Engineer: The target is a phage tail protein from Methylobacterium, possibly just one domain of it: MAEFDIKGVTYRSGKMVGLTQIHVLRRAAPVIKPLFSGMATGMTPDVAGAIIEGLGELPDEKMNYILDHTLAVVEMKQDDQRWAKIKSTNGMAFMFDEIGRNGLLMLTISAYVLYDNYYPLFLEAPLLFSGGGQFQLPN

The starting minibinder is: HETPEEEREERREFRQQLKDGKKEELPRLKRLAAGADGEERRRLERAYRSIKEMNIEDVVDAIFD

Predicted complex (target, then binder):
Amino acid sequence: MAEFDIKGVTYRSGKMVGLTQIHVLRRAAPVIKPLFSGMATGMTPDVAGAIIEGLGELPDEKMNYILDHTLAVVEMKQDDQRWAKIKSTNGMAFMFDEIGRNGLLMLTISAYVLYDNYYPLFLEAPLLFSGGGQFQLPN
Amino acid sequence: HETPEEEREERREFRQQLKDGKKEELPRLKRLAAGADGEERRRLERAYRSIKEMNIEDVVDAIFD
């Protein structure tokens, strides 16, 4: 699980199941280019902002699909150092009002999930589609 | 539920984003790698090669097929 901080609160991202990752990515074309930028720099405020902007350009149906699945794998660190899911088990409710009433926070959390879930895919793409390049490092 | 026409449009947009991302990020990665050294340079050079060698149509097919 990948940890990240937003305004002094620590979250962690799990992985969506593989089929869900495919369905989410199909809907998330506007975030592809920001994800490439993250390969160079990691998850910076500029990369996160670009992903958020891409999510905001989507039709509501696609944006809601992505939010529903990305937020379902997120936990928030509690004062006693335990982790709590931010979505209810059935996915119908937010367990914390400060998240459920803050659209920008939801998008920001989702952007970190998208980065964590799809960064490995872009690192592995050349191994899947290598065309016989001469300068390859051993894995 | 997506129609076949909606799926074709999603495929086209996804392809275009890959093309644009590759076009924009290769010069940036090359510049950053040239200004770096040690492990950071090797990381940036690996990222550069990964993007440069990516076959866009194979990625699109893997996601949509």

Analyst: Every structure and effect here is a computed prediction, with no experimental confirmation.

Engineer: How would you characterise the impact on the bound state of leucine in place of the binder's Asn55 and alanine in place of Ile63?

Analyst: It is predicted to be destabilised, with no reliable placement on the target. Asn55, in a loop, has no steady contact to lose, but Ile63 in helix 3 rests against target Leu25 and Arg26. Alanine probably leaves a gap there, though either substitution could be responsible.

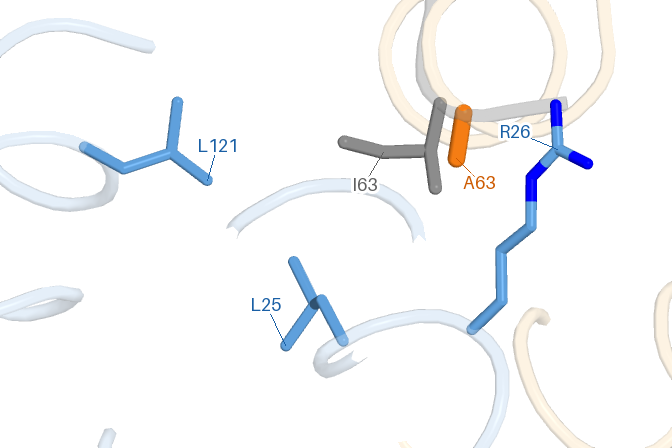
Alanine in place of Ile63, overlaid on the earlier pose near Leu25, Arg26 and Leu121, with the old side chain gray, the new orange and target residues blue. The close-ups each come from a single predicted structure, whose polar contacts are dashed; only those that persist from model to model count as bonds in the text.

Engineer: What happens to binding if I introduce phenylalanine in place of Gly21 and lysine in place of Arg28?

Analyst: Predicted binding decreases, and the pose becomes uncertain. Both positions lie in helix 1, where Gly21 grazes target Lys33 and Phe36, and Arg28 brushes target Ser37, Ala40 and Thr41. Lysine keeps the charge, while a ring may be too bulky for glycine's space.

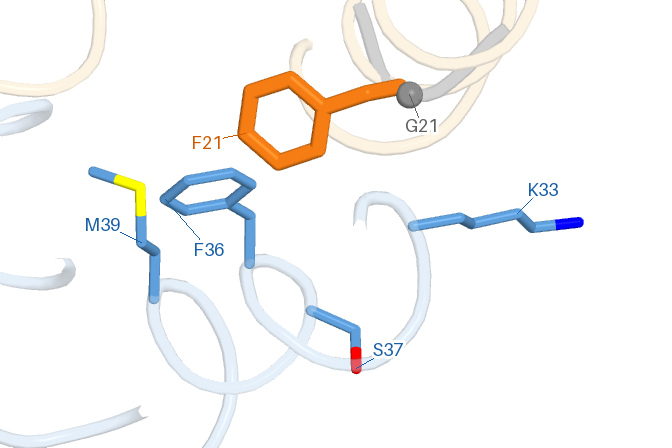
Phenylalanine in place of Gly21, with target Lys33, Phe36, Ser37 and Met39.

Engineer: True or false: lysine in place of Glu10, asparagine in place of Asp20 and serine in place of Val59 strengthen binding.

Analyst: False; modelled binding gets weaker, without a dependable pose. In helix 1, Glu10 forms a salt bridge with target Lys62, which lysine could repel, and Asp20 only skims target Lys33. Serine also removes the nonpolar surface that Val59, in helix 3, offers target Phe129.

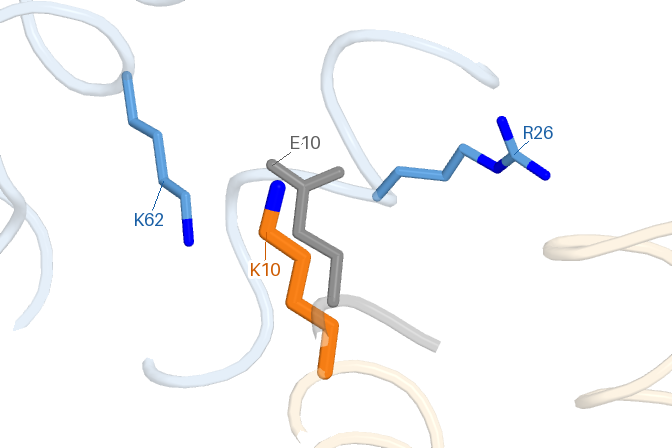
Lysine in place of Glu10, with target Arg26 and Lys62.

Engineer: How would methionine in place of Phe14 and leucine in place of Phe64 change engagement with the target?

Analyst: They are expected to weaken it, leaving no convincing bound arrangement. Phe14 in helix 1 lies against target Leu25 and Ile32, and Phe64 in helix 3 against target Arg26. The replacements remain hydrophobic, so the shape of one or both rings may matter.

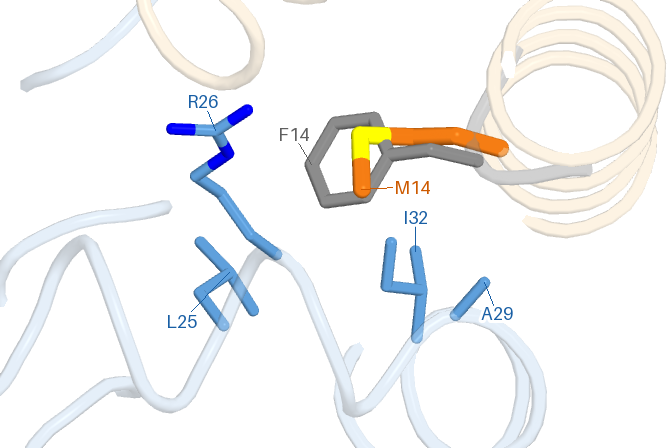
Methionine in place of Phe14, with target Leu25, Arg26, Ala29 and Ile32.

Engineer: I'm tempted to drop the candidate with valine in place of Gly21 and methionine in place of Val59. Would I miss a better binder?

Analyst: Yes, keep it; it is predicted to bind far better and becomes the parent sequence. Val21 sits against target Lys33 and Phe36, apparently filling space that glycine leaves empty without phenylalanine's bulk. The longer Met59 trades target Phe129 for Phe122 and Ala125. Binder Glu2 also gains a salt bridge to target Arg27, while some helix 1 contacts lapse. Neither substitution can take sole credit.

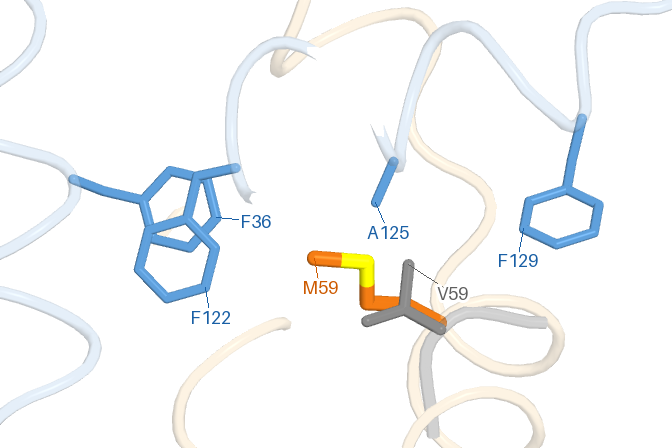
Methionine in place of Val59, with target Phe36, Phe122, Ala125 and Phe129.

Engineer: What is the impact on the bound state of lysine in place of Glu2, glutamate in place of Asp58 and serine in place of Phe64?

Analyst: The prediction is strong destabilisation, with no trustworthy pose. Lysine in the N-terminal loop reverses the charge paired with target Arg27. In helix 3, glutamate lengthens the side chain beside target Phe129, and serine removes the ring from target Arg26. Any of these could contribute.

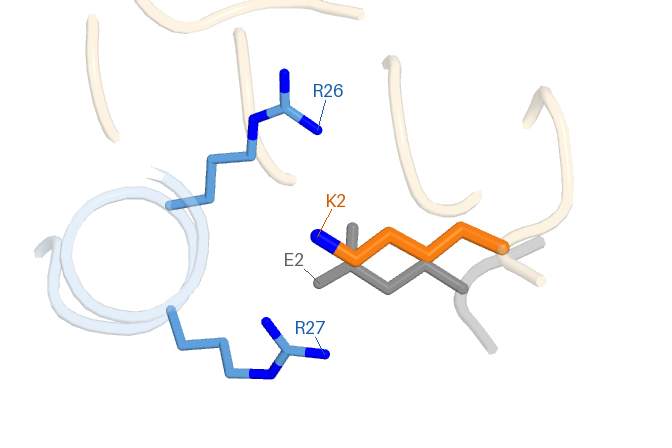
Lysine in place of Glu2, overlaid on the earlier pose, with target Arg26 and Arg27.

Engineer: I'm planning to introduce glutamine in place of Leu29 and glycine in place of Phe64. What happens to binding?

Analyst: Predicted binding drops sharply. Gln29 in helix 1 keeps leucine's contact with target Ala40 and adds a hydrogen bond to the backbone of target Phe36. Gly64, however, hardly reaches target Arg26. I suspect the missing ring, or glycine loosening the helix, outweighs the new bond.

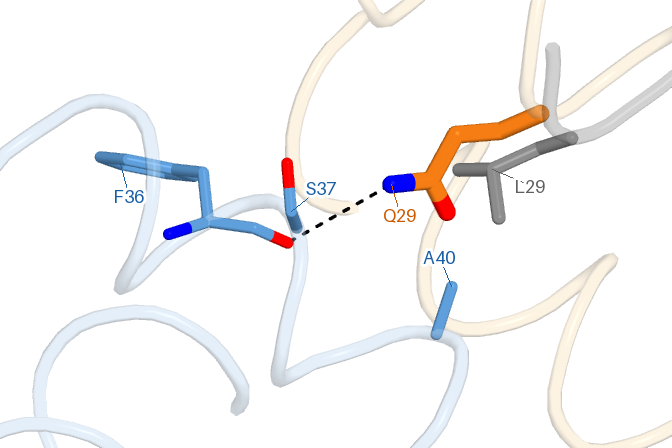
Glutamine in place of Leu29, with target Phe36, Ser37 and Ala40.

Engineer: True or false: threonine in place of Glu10 and methionine in place of Phe64 strengthen binding.

Analyst: False; computed binding weakens. Thr10 gives up the salt bridge and only grazes target Lys62 and Arg26, seemingly too short to offer much in exchange. Met64 makes a backbone hydrogen bond to target Arg26 but loses the ring's packing. Binder Glu2 loses its salt bridge too.

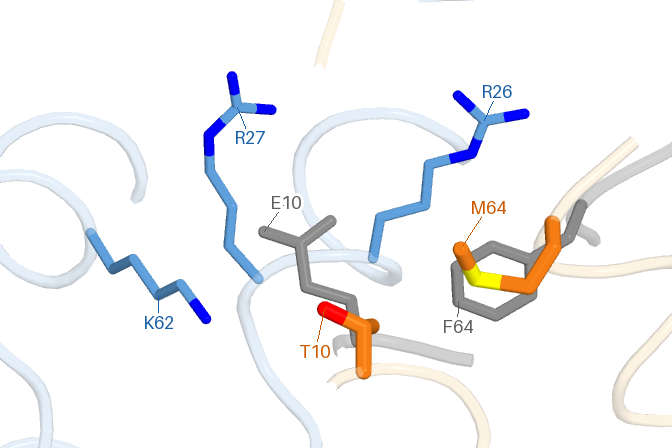
Threonine in place of Glu10 and methionine in place of Phe64, with target Arg26, Arg27 and Lys62.

Engineer: How would aspartate in place of Glu24 and isoleucine in place of Leu44 change engagement?

Analyst: They strengthen predicted engagement, and both pass into the parent sequence. Asp24 in helix 1 preserves the salt bridge to target Lys33 with a shorter side chain. Ile44 in helix 2 touches target Ala40 less than leucine does, while binder Met59 gains contact with target Phe129. These contacts don't clearly explain the improvement.

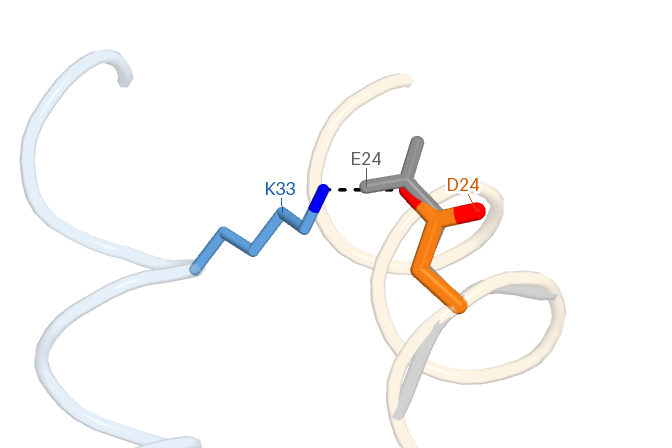
Aspartate in place of Glu24, with target Lys33.

Engineer: Would skipping arginine in place of Glu10 with glycine in place of Glu53 mean missing a better binder?

Analyst: No, drop it; expected binding declines steeply. Arg10 loses the bridge to target Lys62 and brings positive charge close to target Arg26 and Arg27, so repulsion is a likely cause. Binder Glu2 also lets go of target Arg27. Gly53 sheds only a faint contact with target Pro126, but may destabilise helix 2.

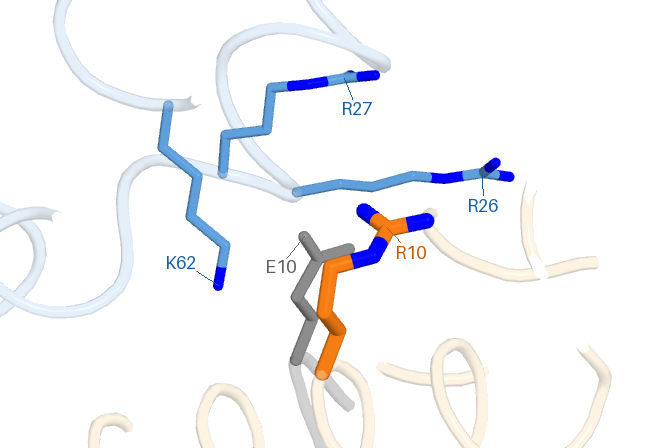
Arginine in place of Glu10, with target Arg26, Arg27 and Lys62.

Engineer: How does the bound state respond to glutamine in place of Glu2, isoleucine in place of Phe64 and phenylalanine in place of Asp65?

Analyst: It is greatly destabilised in the prediction. Gln2 exchanges the salt bridge with target Arg27 for a hydrogen bond to Arg26. Ile64 still meets that arginine, and the terminal Phe65 brushes it, as aspartate does. Binder Glu10 switches from target Lys62 to Arg26. Losing two acids and changing the shape at 64 may disturb the fit around this basic patch.

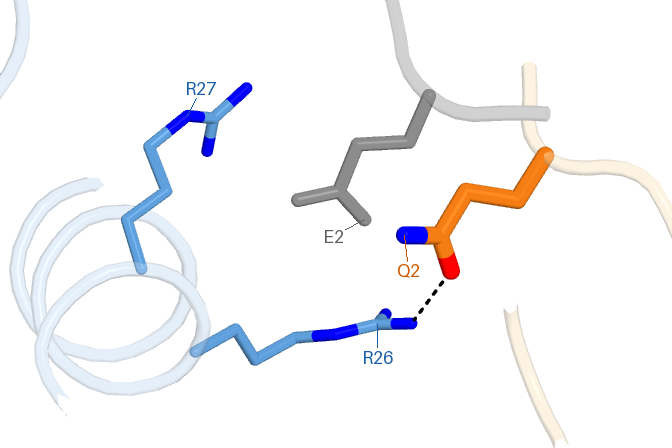
Glutamine in place of Glu2, with target Arg26 and Arg27.

Engineer: What happens to binding with tryptophan in place of Glu10, alanine in place of Gln17 and alanine in place of Ser50?

Analyst: Modelled binding increases, making this the parent sequence. Trp10 lies against target Arg26, Arg27 and Lys62, and a broad aromatic ring suits such long, cationic side chains. Binder Glu13 takes over the bridge to target Lys62. Ala17 in helix 1 retains contact with target Ala29 and Ile32. Ala50 in helix 2 stays on target Pro126 but loses a hydrogen bond to the backbone of target Leu123. Alanine also favors helices, so the gain may be shared.

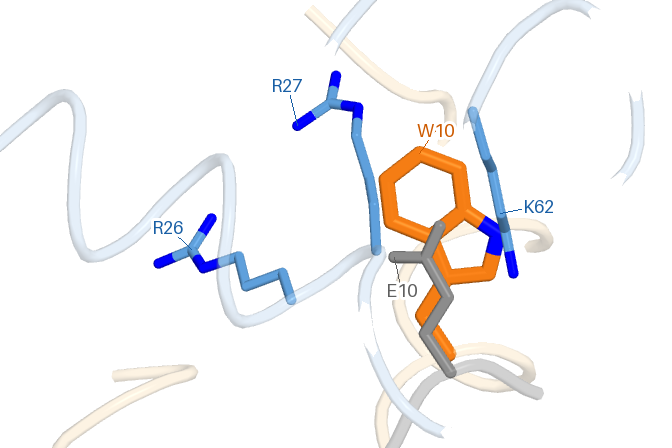
Tryptophan in place of Glu10, with target Arg26, Arg27 and Lys62.

Engineer: True or false: aspartate in place of Glu13 and alanine in place of Asp58 strengthen binding.

Analyst: False; predicted binding is essentially unchanged, so the parent sequence stands. The shorter Asp13 in helix 1 loses the bridge to target Lys62 and just skims target Ala29. Ala58 keeps target Phe129 and adds Gly133. Either the effects cancel or neither matters much.

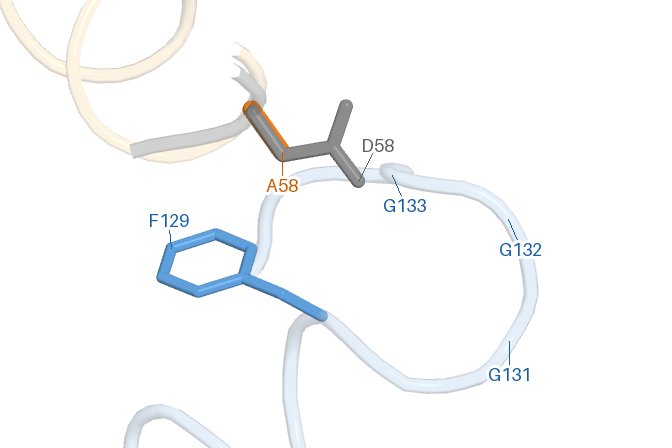
Alanine in place of Asp58, with target Phe129 and Gly131 to Gly133.

Engineer: How would aspartate in place of Glu53, again with alanine in place of Asp58, change engagement?

Analyst: Computed engagement stays about level, and neither is kept. Asp53 gives up glancing contacts with target Pro126 and Ser130. This time Ala58 leaves target Phe129 and only brushes Gly133, suggesting that these contacts contribute little.

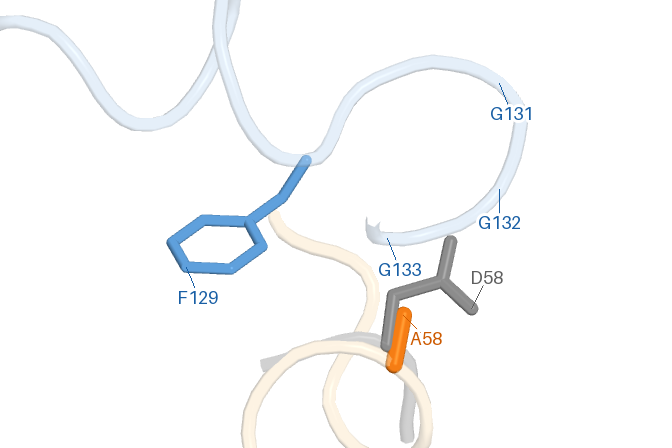
Alanine in place of Asp58, shown with target Phe129, Gly131, Gly132 and Gly133.

Engineer: Would I miss a better binder by dropping proline in place of Glu2 with aspartate in place of Glu13?

Analyst: No, it is predicted to bind about the same. Glu2 pairs with target Arg26 in the parent sequence, and that bridge disappears along with Glu13's to target Lys62. Binder Arg49 picks up target Phe135. Both bridges look dispensable here, so charge loss at position 2 may not explain the earlier declines.

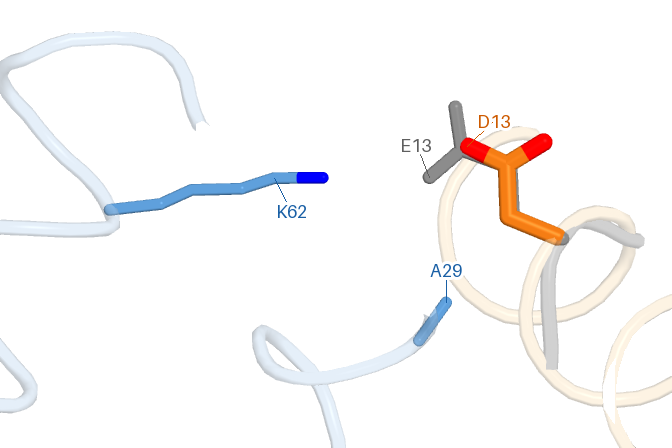
Aspartate in place of Glu13, with target Ala29 and Lys62.

Engineer: How would you characterise the bound state with glycine in place of Glu13 and histidine in place of Leu29?

Analyst: Its predicted stability is essentially unaltered, and neither is carried forward. Gly13 forfeits the bridge to target Lys62, while His29 sits more closely on target Ala40 than leucine does. Binder Ile44 also gains target Ala40, but binder Leu18 and Val21 lose contact with target Phe36 and Ile32 respectively. The changes may offset each other.

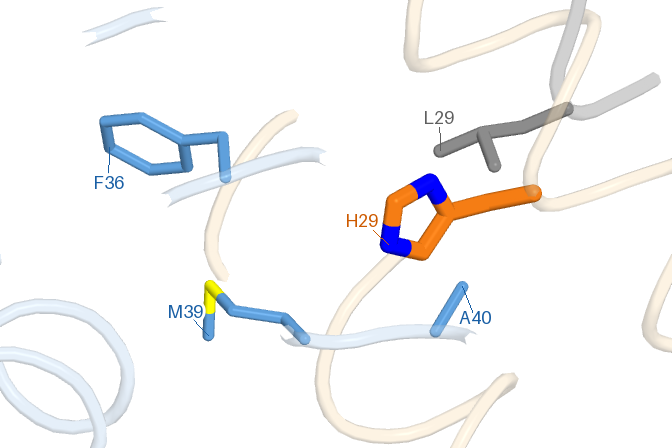
Histidine in place of Leu29, with target Phe36, Met39 and Ala40.

Engineer: Which design is best overall?

Analyst: The one carrying Trp10, Ala17, Val21, Asp24, Ile44, Ala50 and Met59. It has a confidently modelled interface and is predicted to bind far better than the start: HETPEEEREWRREFRQALKDVKKDELPRLKRLAAGADGEERRRIERAYRAIKEMNIEDMVDAIFD

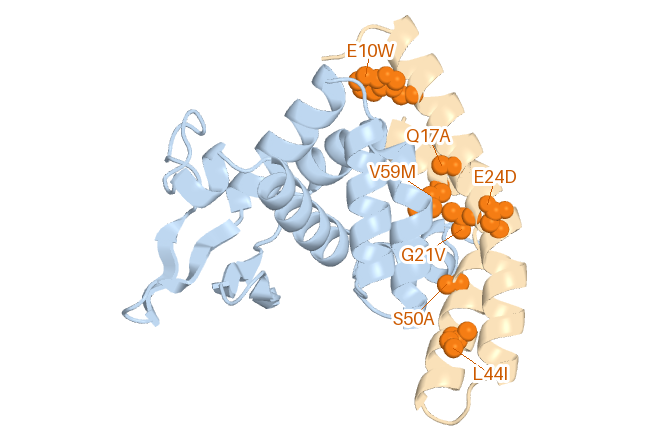
The final complex, with the target pale blue, the binder pale orange and side chains that differ from the start as orange spheres.

Engineer: What does this target want from a binder?

Analyst: The predictions favor nonpolar coverage of target Leu25, Ile32 and Phe36 by the binder's Phe14, Leu18, Ile51, Met54 and Ile63, with a compact valine at 21. They favor a long hydrophobic side chain at 59 for target Phe122, and small residues at 17 and 50. Around target Arg26, Arg27 and Lys62, they favor aromatic rings at 10 and 64, and an acid at 24 suits target Lys33. The acids at 2, 13, 53 and 58 appear replaceable, though not by just anything.

They disfavor positive charge at 2 or 10, a bulky ring at 21, serine at 59, and replacing Phe14, Ile63 or Phe64 with the residues tried. Every candidate lacking Phe64 is predicted to bind worse. Since each candidate combines substitutions, all these individual preferences remain inferences.